# Side-chain swaps in a nanobody against an actinomycete protein

How can one binder satisfy a surface where acidic and basic side chains sit beside aromatic rings and nonpolar patches? Covering a charge costs it its water, so the binder must offer polar partners while still fitting the greasy parts. The target here is a pyridoxamine 5'-phosphate oxidase N-terminal domain-containing protein from an Actinomycetes bacterium. All structures and outcomes below are computed predictions rather than measurements.

The target sequence, possibly a single domain: MSATSALGGAQAAFVERARVARLGTTMLDGTPHVVPVCPVLDLDRIVIASAFDRKIANIRDNPAVCVAFDEYSDDWDHGLFQVIVYGDAYLVESGPEFDRDAALLNEKFPQYAVSAYPIEVGSTVIIEIRIVRVSSFGL

The starting nanobody (VHH): QLQLVESGGGLVQAGGSMRLSCAASGSITDVQIGWHRQAPGKQRELVAAIVDEDTKYDDSVKGRFTISRDNTKNTVYLQMNSLKVEDTAVYYCARQVSFPGLRAYWGQGTQVTVSS

Predicted structure:
């Protein structure tokens, strides 16, 4: 099994180019919570920067998450693409792992470096999602 | 744009208590609010954050500080107990958003000075 065994080449390329994905988490009472995120694919992990908000509180209680990637067109025969990632989330708030993840995020989204609220220890929570299984369509 | 105004700062002796208020110009229902601080010569750091009923605290303030909110008054509070000289800083209230990208909208700040 290679380091990319959870995502095939076409699936990985599709996820890598995505600027926005939808992250699903579960509230303590079972209520689903779905929000847009800016993802980075790193080998078998998806990396996301976040403030402390609902998705972080949800992950503290239940690390099981899903991430939906899609590309829509009106060409339903040939222009519909989807990857659904099911994974386990880990929260990173400091240390070498944080620094590495921050660098990946700043590379794909340079807007973080120029924002009034950059990725930084003490205020940013980084979500690392280990990919467990994948389903896809059109790829 | 939601405006945030901090109040309640001042001078307090070490071991004392103080409550900061962050008054918002509109509804804070479903709005994510945090308290940050900046000591002289240091980077601004998150002290506490609240989303609905869930809270997060910096390790240096756990057990001493409590963040809370009153949606009917559009106000977020920071109750600071067992204050230390190291807590001396300008305290800022901020609305934080995670998408698109990380963004924060700051109040003007209130000075807290803890004397030994």
């Amino acid at each position: 099994m290679s380091a990319t065994s959870a995502l095939g080449g076409a699936q990985a390329a599709f996820v890598e180019r995505a600027r926005v994905a939808r992250l699903g988490t579960t509230m303590l009472d079972g209520t689903p919570h779905v929000v847009p995120v800016c993802p980075v694919l790193d080998l078998d992990r998806i990396v996301i920067a976040s403030a402390f908000d609902r998705k972080i509180a949800n992950i503290r209680d239940n690390p099981a998450v899903c991430v939906a990637f899609d590309e829509y067109s009106d060409d339903w025969d040939h222009g519909l693409f989807q990857v659904i990632v099911y994974g386990d989330a880990y929260l990173v708030e400091s240390g070498p792992e944080f620094d590495r993840d921050a660098a990946l995020l700043n590379e794909k989204f340079p807007q973080y470096a120029v924002s009034a609220y950059p990725i930084e220890v003490g205020s940013t929570v980084i979500i690392e999602i280990r990919i467990v299984r994948v389903s896809s369509f059109g790829l | 744009q939601l405006q945030l105004v901090e109040s309640g700062g001042g001078l307090v002796q070490a071991g004392g208590s103080m409550r900061l208020s962050c008054a918002a110009s509109g509804s804070i229902t479903d709005v994510q609010i945090g308290w940050h601080r900046q000591a002289p010569g240091k980077q601004r750091e998150l002290v506490a954050a609240i989303v609905d009923e869930d809270t997060k605290y910096d390790d240096s303030v756990k057990g001493r500080f409590t963040i809370s909110r009153d949606n009917t008054k559009n106000t977020v509070y920071l109750q600071m107990n067992s204050l230390k000289v190291e807590d001396t800083a300008v305290y800022y209230c901020a609305r934080q958003v995670s998408f698109p990208g990380l963004r924060a909208y700051w109040g003007q700040g209130t000075q807290v000075t803890v004397s030994s």

Numbering runs sequentially along each chain, without an antibody scheme. Every swap is in the binder, and each variant is compared with the parent, the best design so far.

## p.Ser98Gly and p.Gly101Leu

In CDR3, Ser98 hydrogen-bonds to target Ser50, Asp53 and the Ala51 backbone, while Gly101 grazes target Cys38 and Tyr112. What happens when one shrinks and the other grows?

The variant is inferior by the score and has no reliable modelled pose. Lost hydroxyl bonds or crowding by leucine could be responsible.

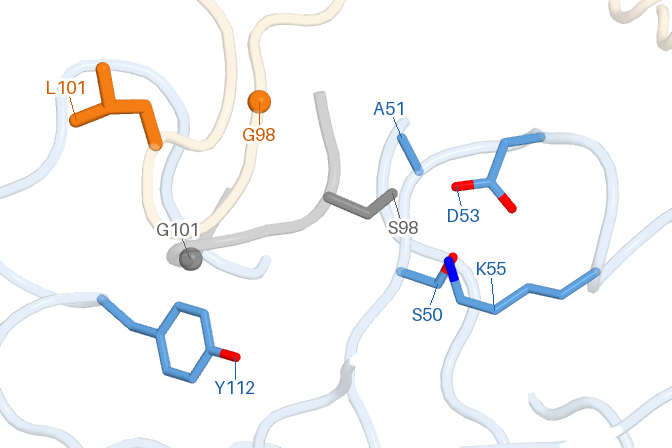
The p.Ser98Gly and p.Gly101Leu variant is overlaid on the parent's pose, with old side chains gray, new ones orange and target residues, including Ser50, Asp53 and Tyr112, blue. The close-ups each come from a single predicted structure, whose polar contacts are dashed; some don't hold up in repeat predictions, and the text doesn't count them.

## p.Leu102Ile

CDR3's Leu102 nestles among target Ala49, Ser50, Tyr112, Tyr117, Ile119 and Thr124. Does moving its branch point matter?

The score is essentially unchanged, and the parent stays. Isoleucine loses target Tyr112 and Ile119, and two polar links elsewhere disappear, but the remaining packing apparently suffices.

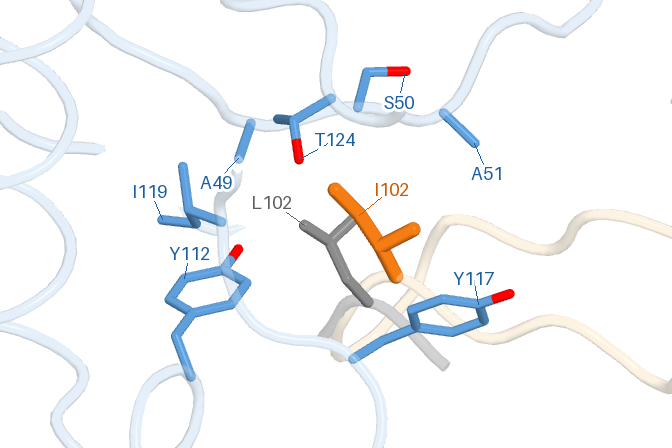
Target Ala49, Ser50, Tyr117 and Thr124 surround p.Leu102Ile.

## p.Gln32Asn and p.Ala104Gly

Gln32 in CDR1 rests against target Asp53, and Ala104 in CDR3 against target Tyr117. What does trimming a carbon from each do?

By the score, this pair is inferior. Its placement is uncertain, though either shortening could remove useful packing.

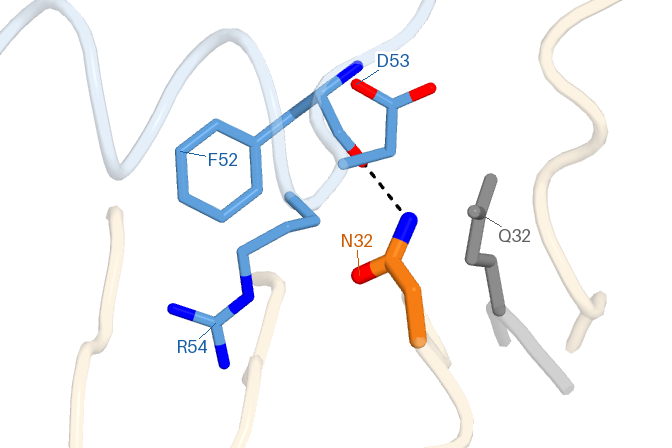
Here p.Gln32Asn appears with target Phe52, Asp53 and Arg54.

## p.Gln32Met and p.Gly101His

How does the binder fare with methionine replacing the amide beside target Asp53, and a ring replacing the glycine near target Tyr112?

It is inferior by the score, with no dependable structure. Methionine may suit a carboxylate poorly, or histidine may crowd CDR3.

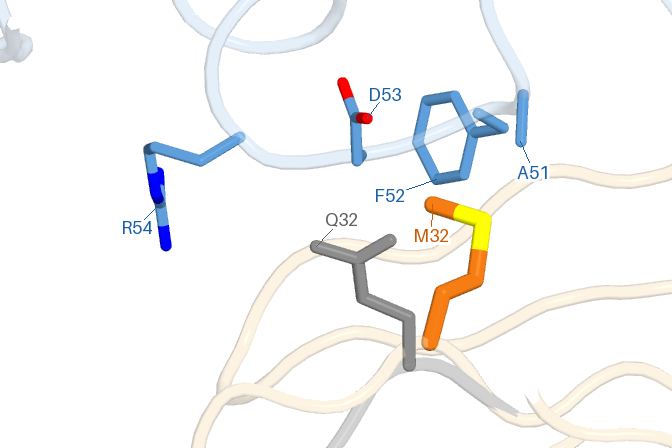
Overlaid on the parent's pose, p.Gln32Met is shown near target Phe52, Asp53 and Arg54.

## p.Gln96Leu

Gln96 in CDR3 both touches and hydrogen-bonds to target Tyr117. What follows when it becomes a hydrocarbon?

The variant is superior by the score and becomes the parent. Leucine keeps the contact without the hydrogen bond, suggesting that nonpolar cover suits this ring. Target Arg54 also switches its salt bridge from binder Asp54 to Asp30, so the effect may not be purely local.

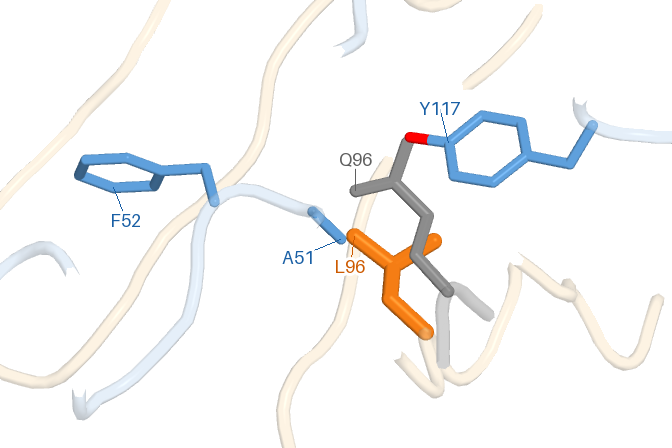
Target Ala51, Phe52 and Tyr117 frame p.Gln96Leu.

## p.Gly101Arg

Gly101 only brushes target Tyr112. What does a long, charged side chain do at this CDR3 position?

The result is far inferior by the score, and no trustworthy pose emerges. Together with the leucine and histidine variants, this suggests that the loop needs glycine's small size or backbone freedom.

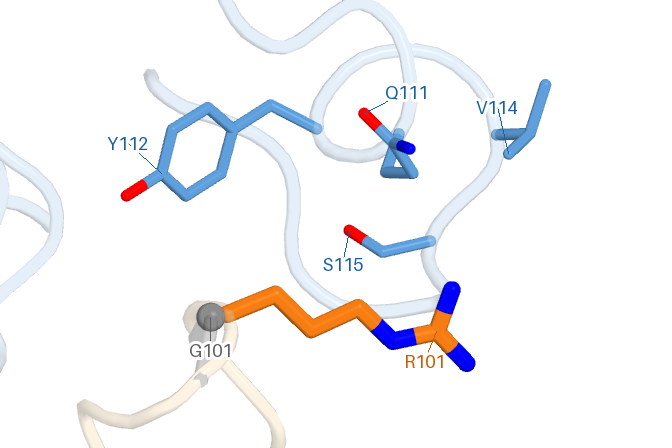
The view shows p.Gly101Arg with target Gln111, Tyr112, Val114 and Ser115.

## p.Lys56Val

Lys56 in CDR2 lies against target Phe52 and forms a salt bridge with target Glu93. How does a short, neutral residue compare?

Valine is inferior by the score. Its contacts cannot be assigned, but it has no charge to offer Glu93, a plausible cost.

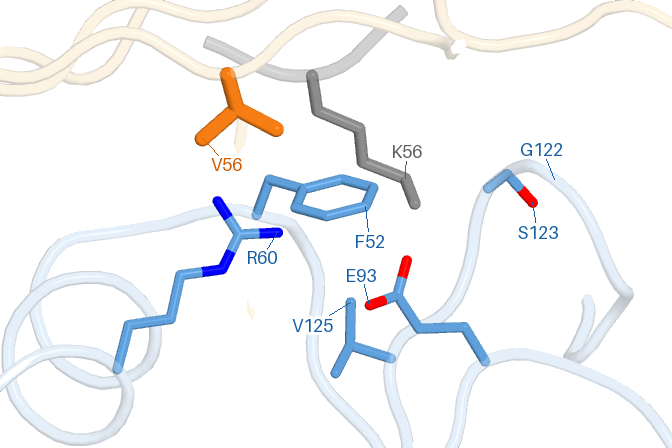
Target Phe52, Arg60 and Glu93 are drawn around p.Lys56Val.

## p.Lys56Arg and p.Arg103Tyr

What if the lysine paired with target Glu93 becomes arginine, while CDR3's Arg103, which skims target Tyr117, becomes tyrosine?

This combination is inferior by the score and lacks a convincing pose. Position 56 stays positive, so either lysine's shape matters or the swap at 103 probably does harm.

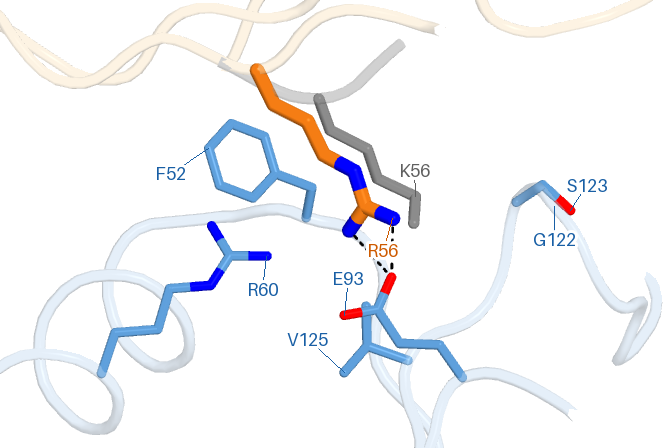
The swap p.Lys56Arg is seen with target Phe52, Arg60 and Glu93.

## p.Val51Lys

CDR2's Val51 sits against target Phe52, Asp53 and Arg54. How does lysine fare among these mixed neighbours?

By the score it is far inferior. No reliable complex is predicted, but a long cation probably fits badly in a snug spot beside Arg54.

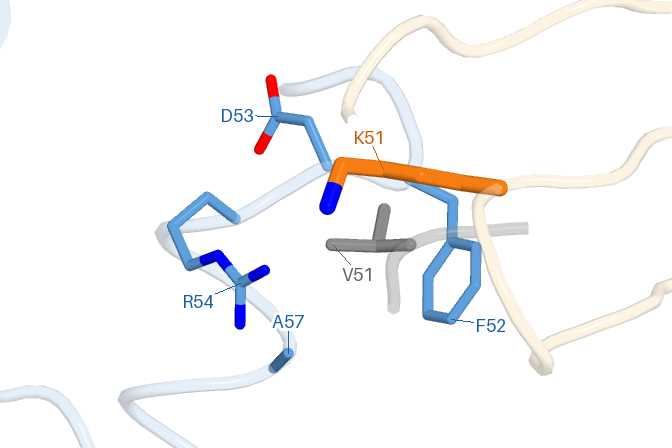
Target Phe52, Asp53, Arg54 and Ala57 accompany p.Val51Lys.

## p.Thr29Ser and p.Asp30Gly

In CDR1, Thr29 makes no lasting target contact, while Asp30 forms a salt bridge with target Arg54. What comes of making both smaller?

The variant is far superior by the score, and both swaps carry forward. Neither new residue steadily touches the target. Binder Asp54 regains its bridge to target Arg54, and framework His36 and Trp106 engage target Tyr117, although binder Ser98 loses a bond to target Lys55. A more pliable CDR1 may let the binder settle differently, but neither swap can be credited alone.

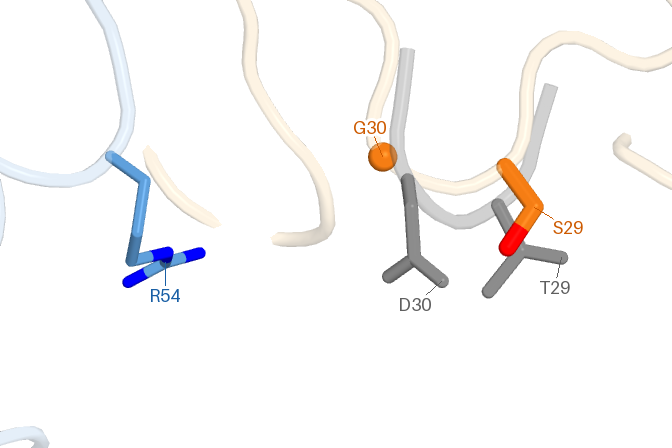
Both p.Thr29Ser and p.Asp30Gly are shown with target Arg54.

## p.Asp54Tyr and p.Phe99Leu

CDR2's Asp54 pairs with target Arg54 and touches target Ala57, but lies near the like charge of target Asp61. CDR3's Phe99 covers target Val20, Pro36, Val37 and Cys38. What happens when one loop gains a ring and the other loses one?

The score rates the pair far inferior. Tyrosine contacts target Leu28, Arg54 and Ala57 and hydrogen-bonds to Asp61, whereas leucine merely grazes target Pro36. Binder Pro100 moves onto that patch, but lost phenylalanine packing is the likelier cause.

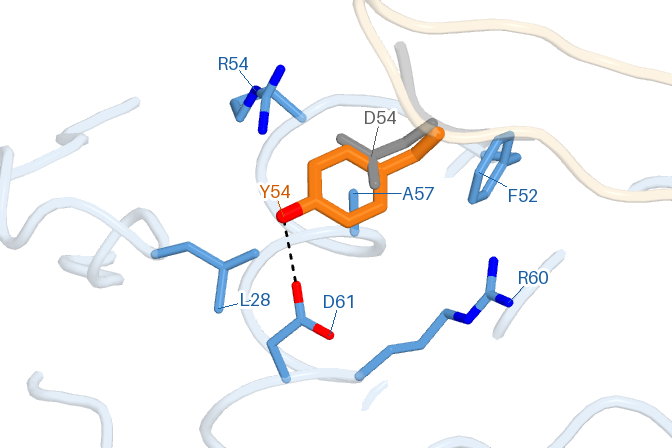
Target Leu28, Arg54, Ala57 and Asp61 appear around p.Asp54Tyr.

## p.Ile50Leu and p.Phe99Arg

CDR2's Ile50 scarcely reaches target Phe52, and Phe99 occupies the patch around target Pro36. How do an isomer and a cation serve in their places?

They are far inferior by the score, leaving the pose unresolved. A charge on that nonpolar patch is the likely problem, although leucine may contribute.

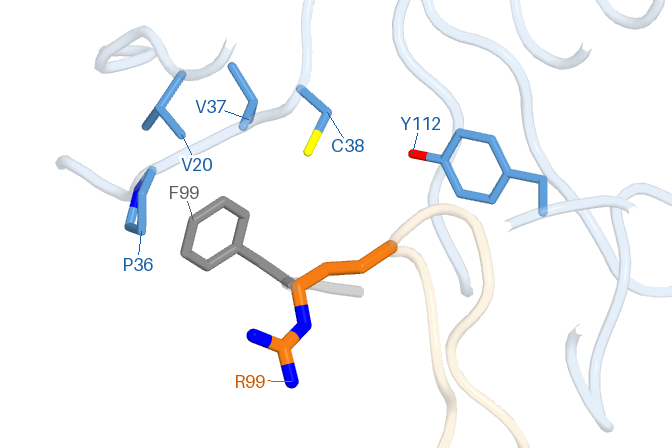
Laid onto the parent's pose, p.Phe99Arg is shown with target Val20, Pro36, Val37 and Cys38.

## p.Asp52Gln and p.Thr55Asp

Binder Asp52 forms a salt bridge with target Arg54, and Thr55 makes a backbone hydrogen bond to target Arg60. What does shifting the acid along CDR2 do?

The variant is far inferior by the score. Without a credible pose the cause is uncertain, but glutamine cannot preserve the ion pair.

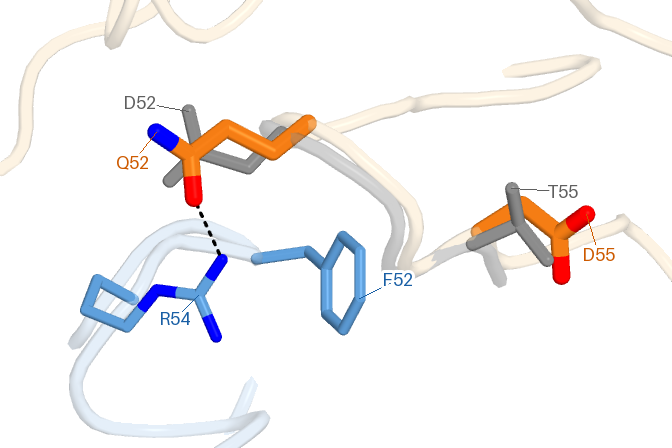
Target Phe52 and Arg54 are drawn with p.Asp52Gln and p.Thr55Asp.

## p.Gln32Ala and p.Asp54Tyr

Gln32 touches target Asp53, and Asp54 lies near target Arg54 and Asp61. How does a methyl group at the first combine with a phenol at the second?

This variant is superior by the score and becomes the parent. Alanine still touches Asp53. Tyrosine lies against target Phe52, Arg54 and Ala57 and hydrogen-bonds to Asp61, while binder Glu53 picks up a bridge to Arg54. Replacing repulsion with a hydrogen bond plausibly helps, though alanine's share is unknown. The result also strengthens the suspicion that p.Phe99Leu hurt the earlier Tyr54 variant.

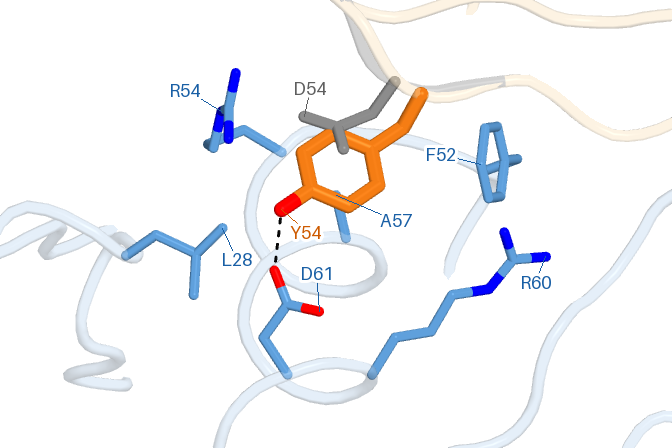
Here p.Asp54Tyr is shown among target Phe52, Arg54, Ala57 and Asp61.

## p.Asp52Tyr and p.Arg103Ile

Asp52 touches and pairs with target Arg54, while Arg103 lightly brushes target Tyr117. What if both become neutral?

By the score, the outcome is far inferior, and the placement is unreliable. Both variants lacking Asp52 fare badly, which implicates its salt bridge without isolating it.

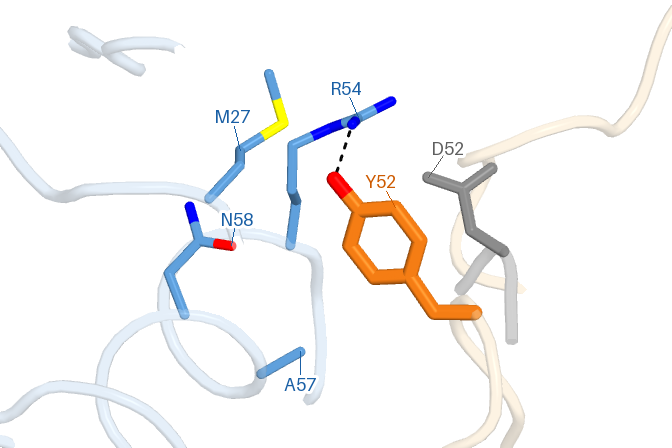
Target Met27, Arg54, Ala57 and Asn58 surround p.Asp52Tyr.

## p.Ser29Ile and p.Ala32Ser

Ser29 has no stable target partner, and Ala32 touches target Asp53. Do added bulk and a new hydroxyl in CDR1 matter?

The variant is about level by the score, so the parent stays. Ile29 finds no steady contact. Ser32 keeps Asp53 and adds a hydrogen bond to the target's Phe52 backbone, which perhaps only repays the cost of shedding water.

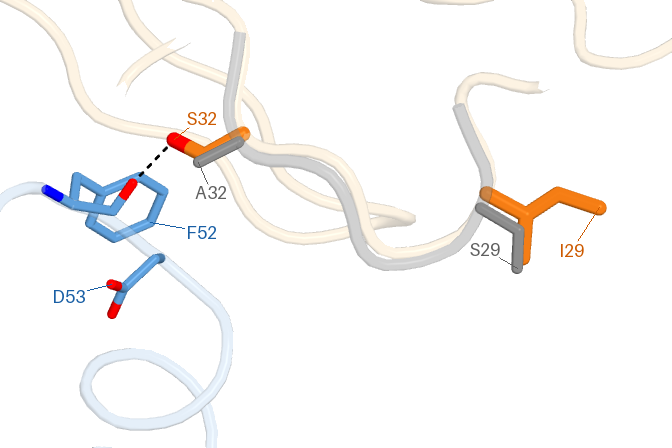
The swaps p.Ser29Ile and p.Ala32Ser appear with target Phe52 and Asp53.

## What the predictions favor

The best design carries p.Thr29Ser, p.Asp30Gly, p.Gln32Ala, p.Asp54Tyr and p.Gln96Leu. It is far superior to the start by the score, and its interface is predicted with confidence.

Its sequence: QLQLVESGGGLVQAGGSMRLSCAASGSISGVAIGWHRQAPGKQRELVAAIVDEYTKYDDSVKGRFTISRDNTKNTVYLQMNSLKVEDTAVYYCARLVSFPGLRAYWGQGTQVTVSS

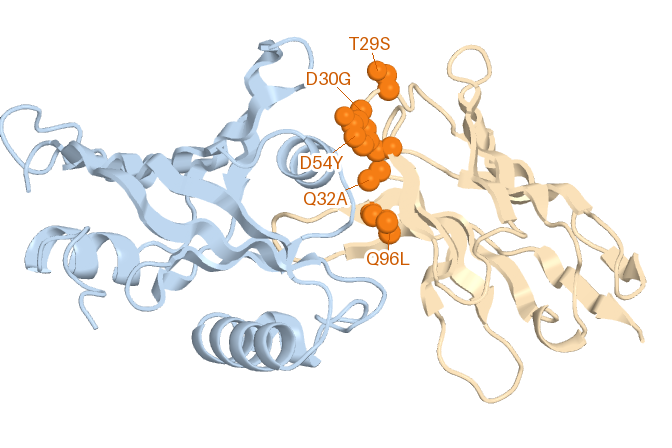
The final complex shows the target in pale blue and the binder in pale orange, with side chains that differ from the start as orange spheres.

In CDR3, the predictions favor aromatic Phe99 on the patch around target Pro36, nonpolar Leu96 against target Tyr117, and leucine or isoleucine at 102. Glycine is preferred at 101, and the Ser98 hydroxyl appears worth keeping.

In CDR2, they favor compact Val51, an acid at 52 facing target Arg54, and Lys56 reaching target Glu93. Tyr54 beside target Asp61, glycine at 30 and a small residue at 32 also look favorable, though their support, like that for positions 52, 98 and 99, comes from paired swaps. The changes to avoid are positive charge at 51 or 99, bulk at 101, loss of the ring at 99, and neutral residues at 52 or 56.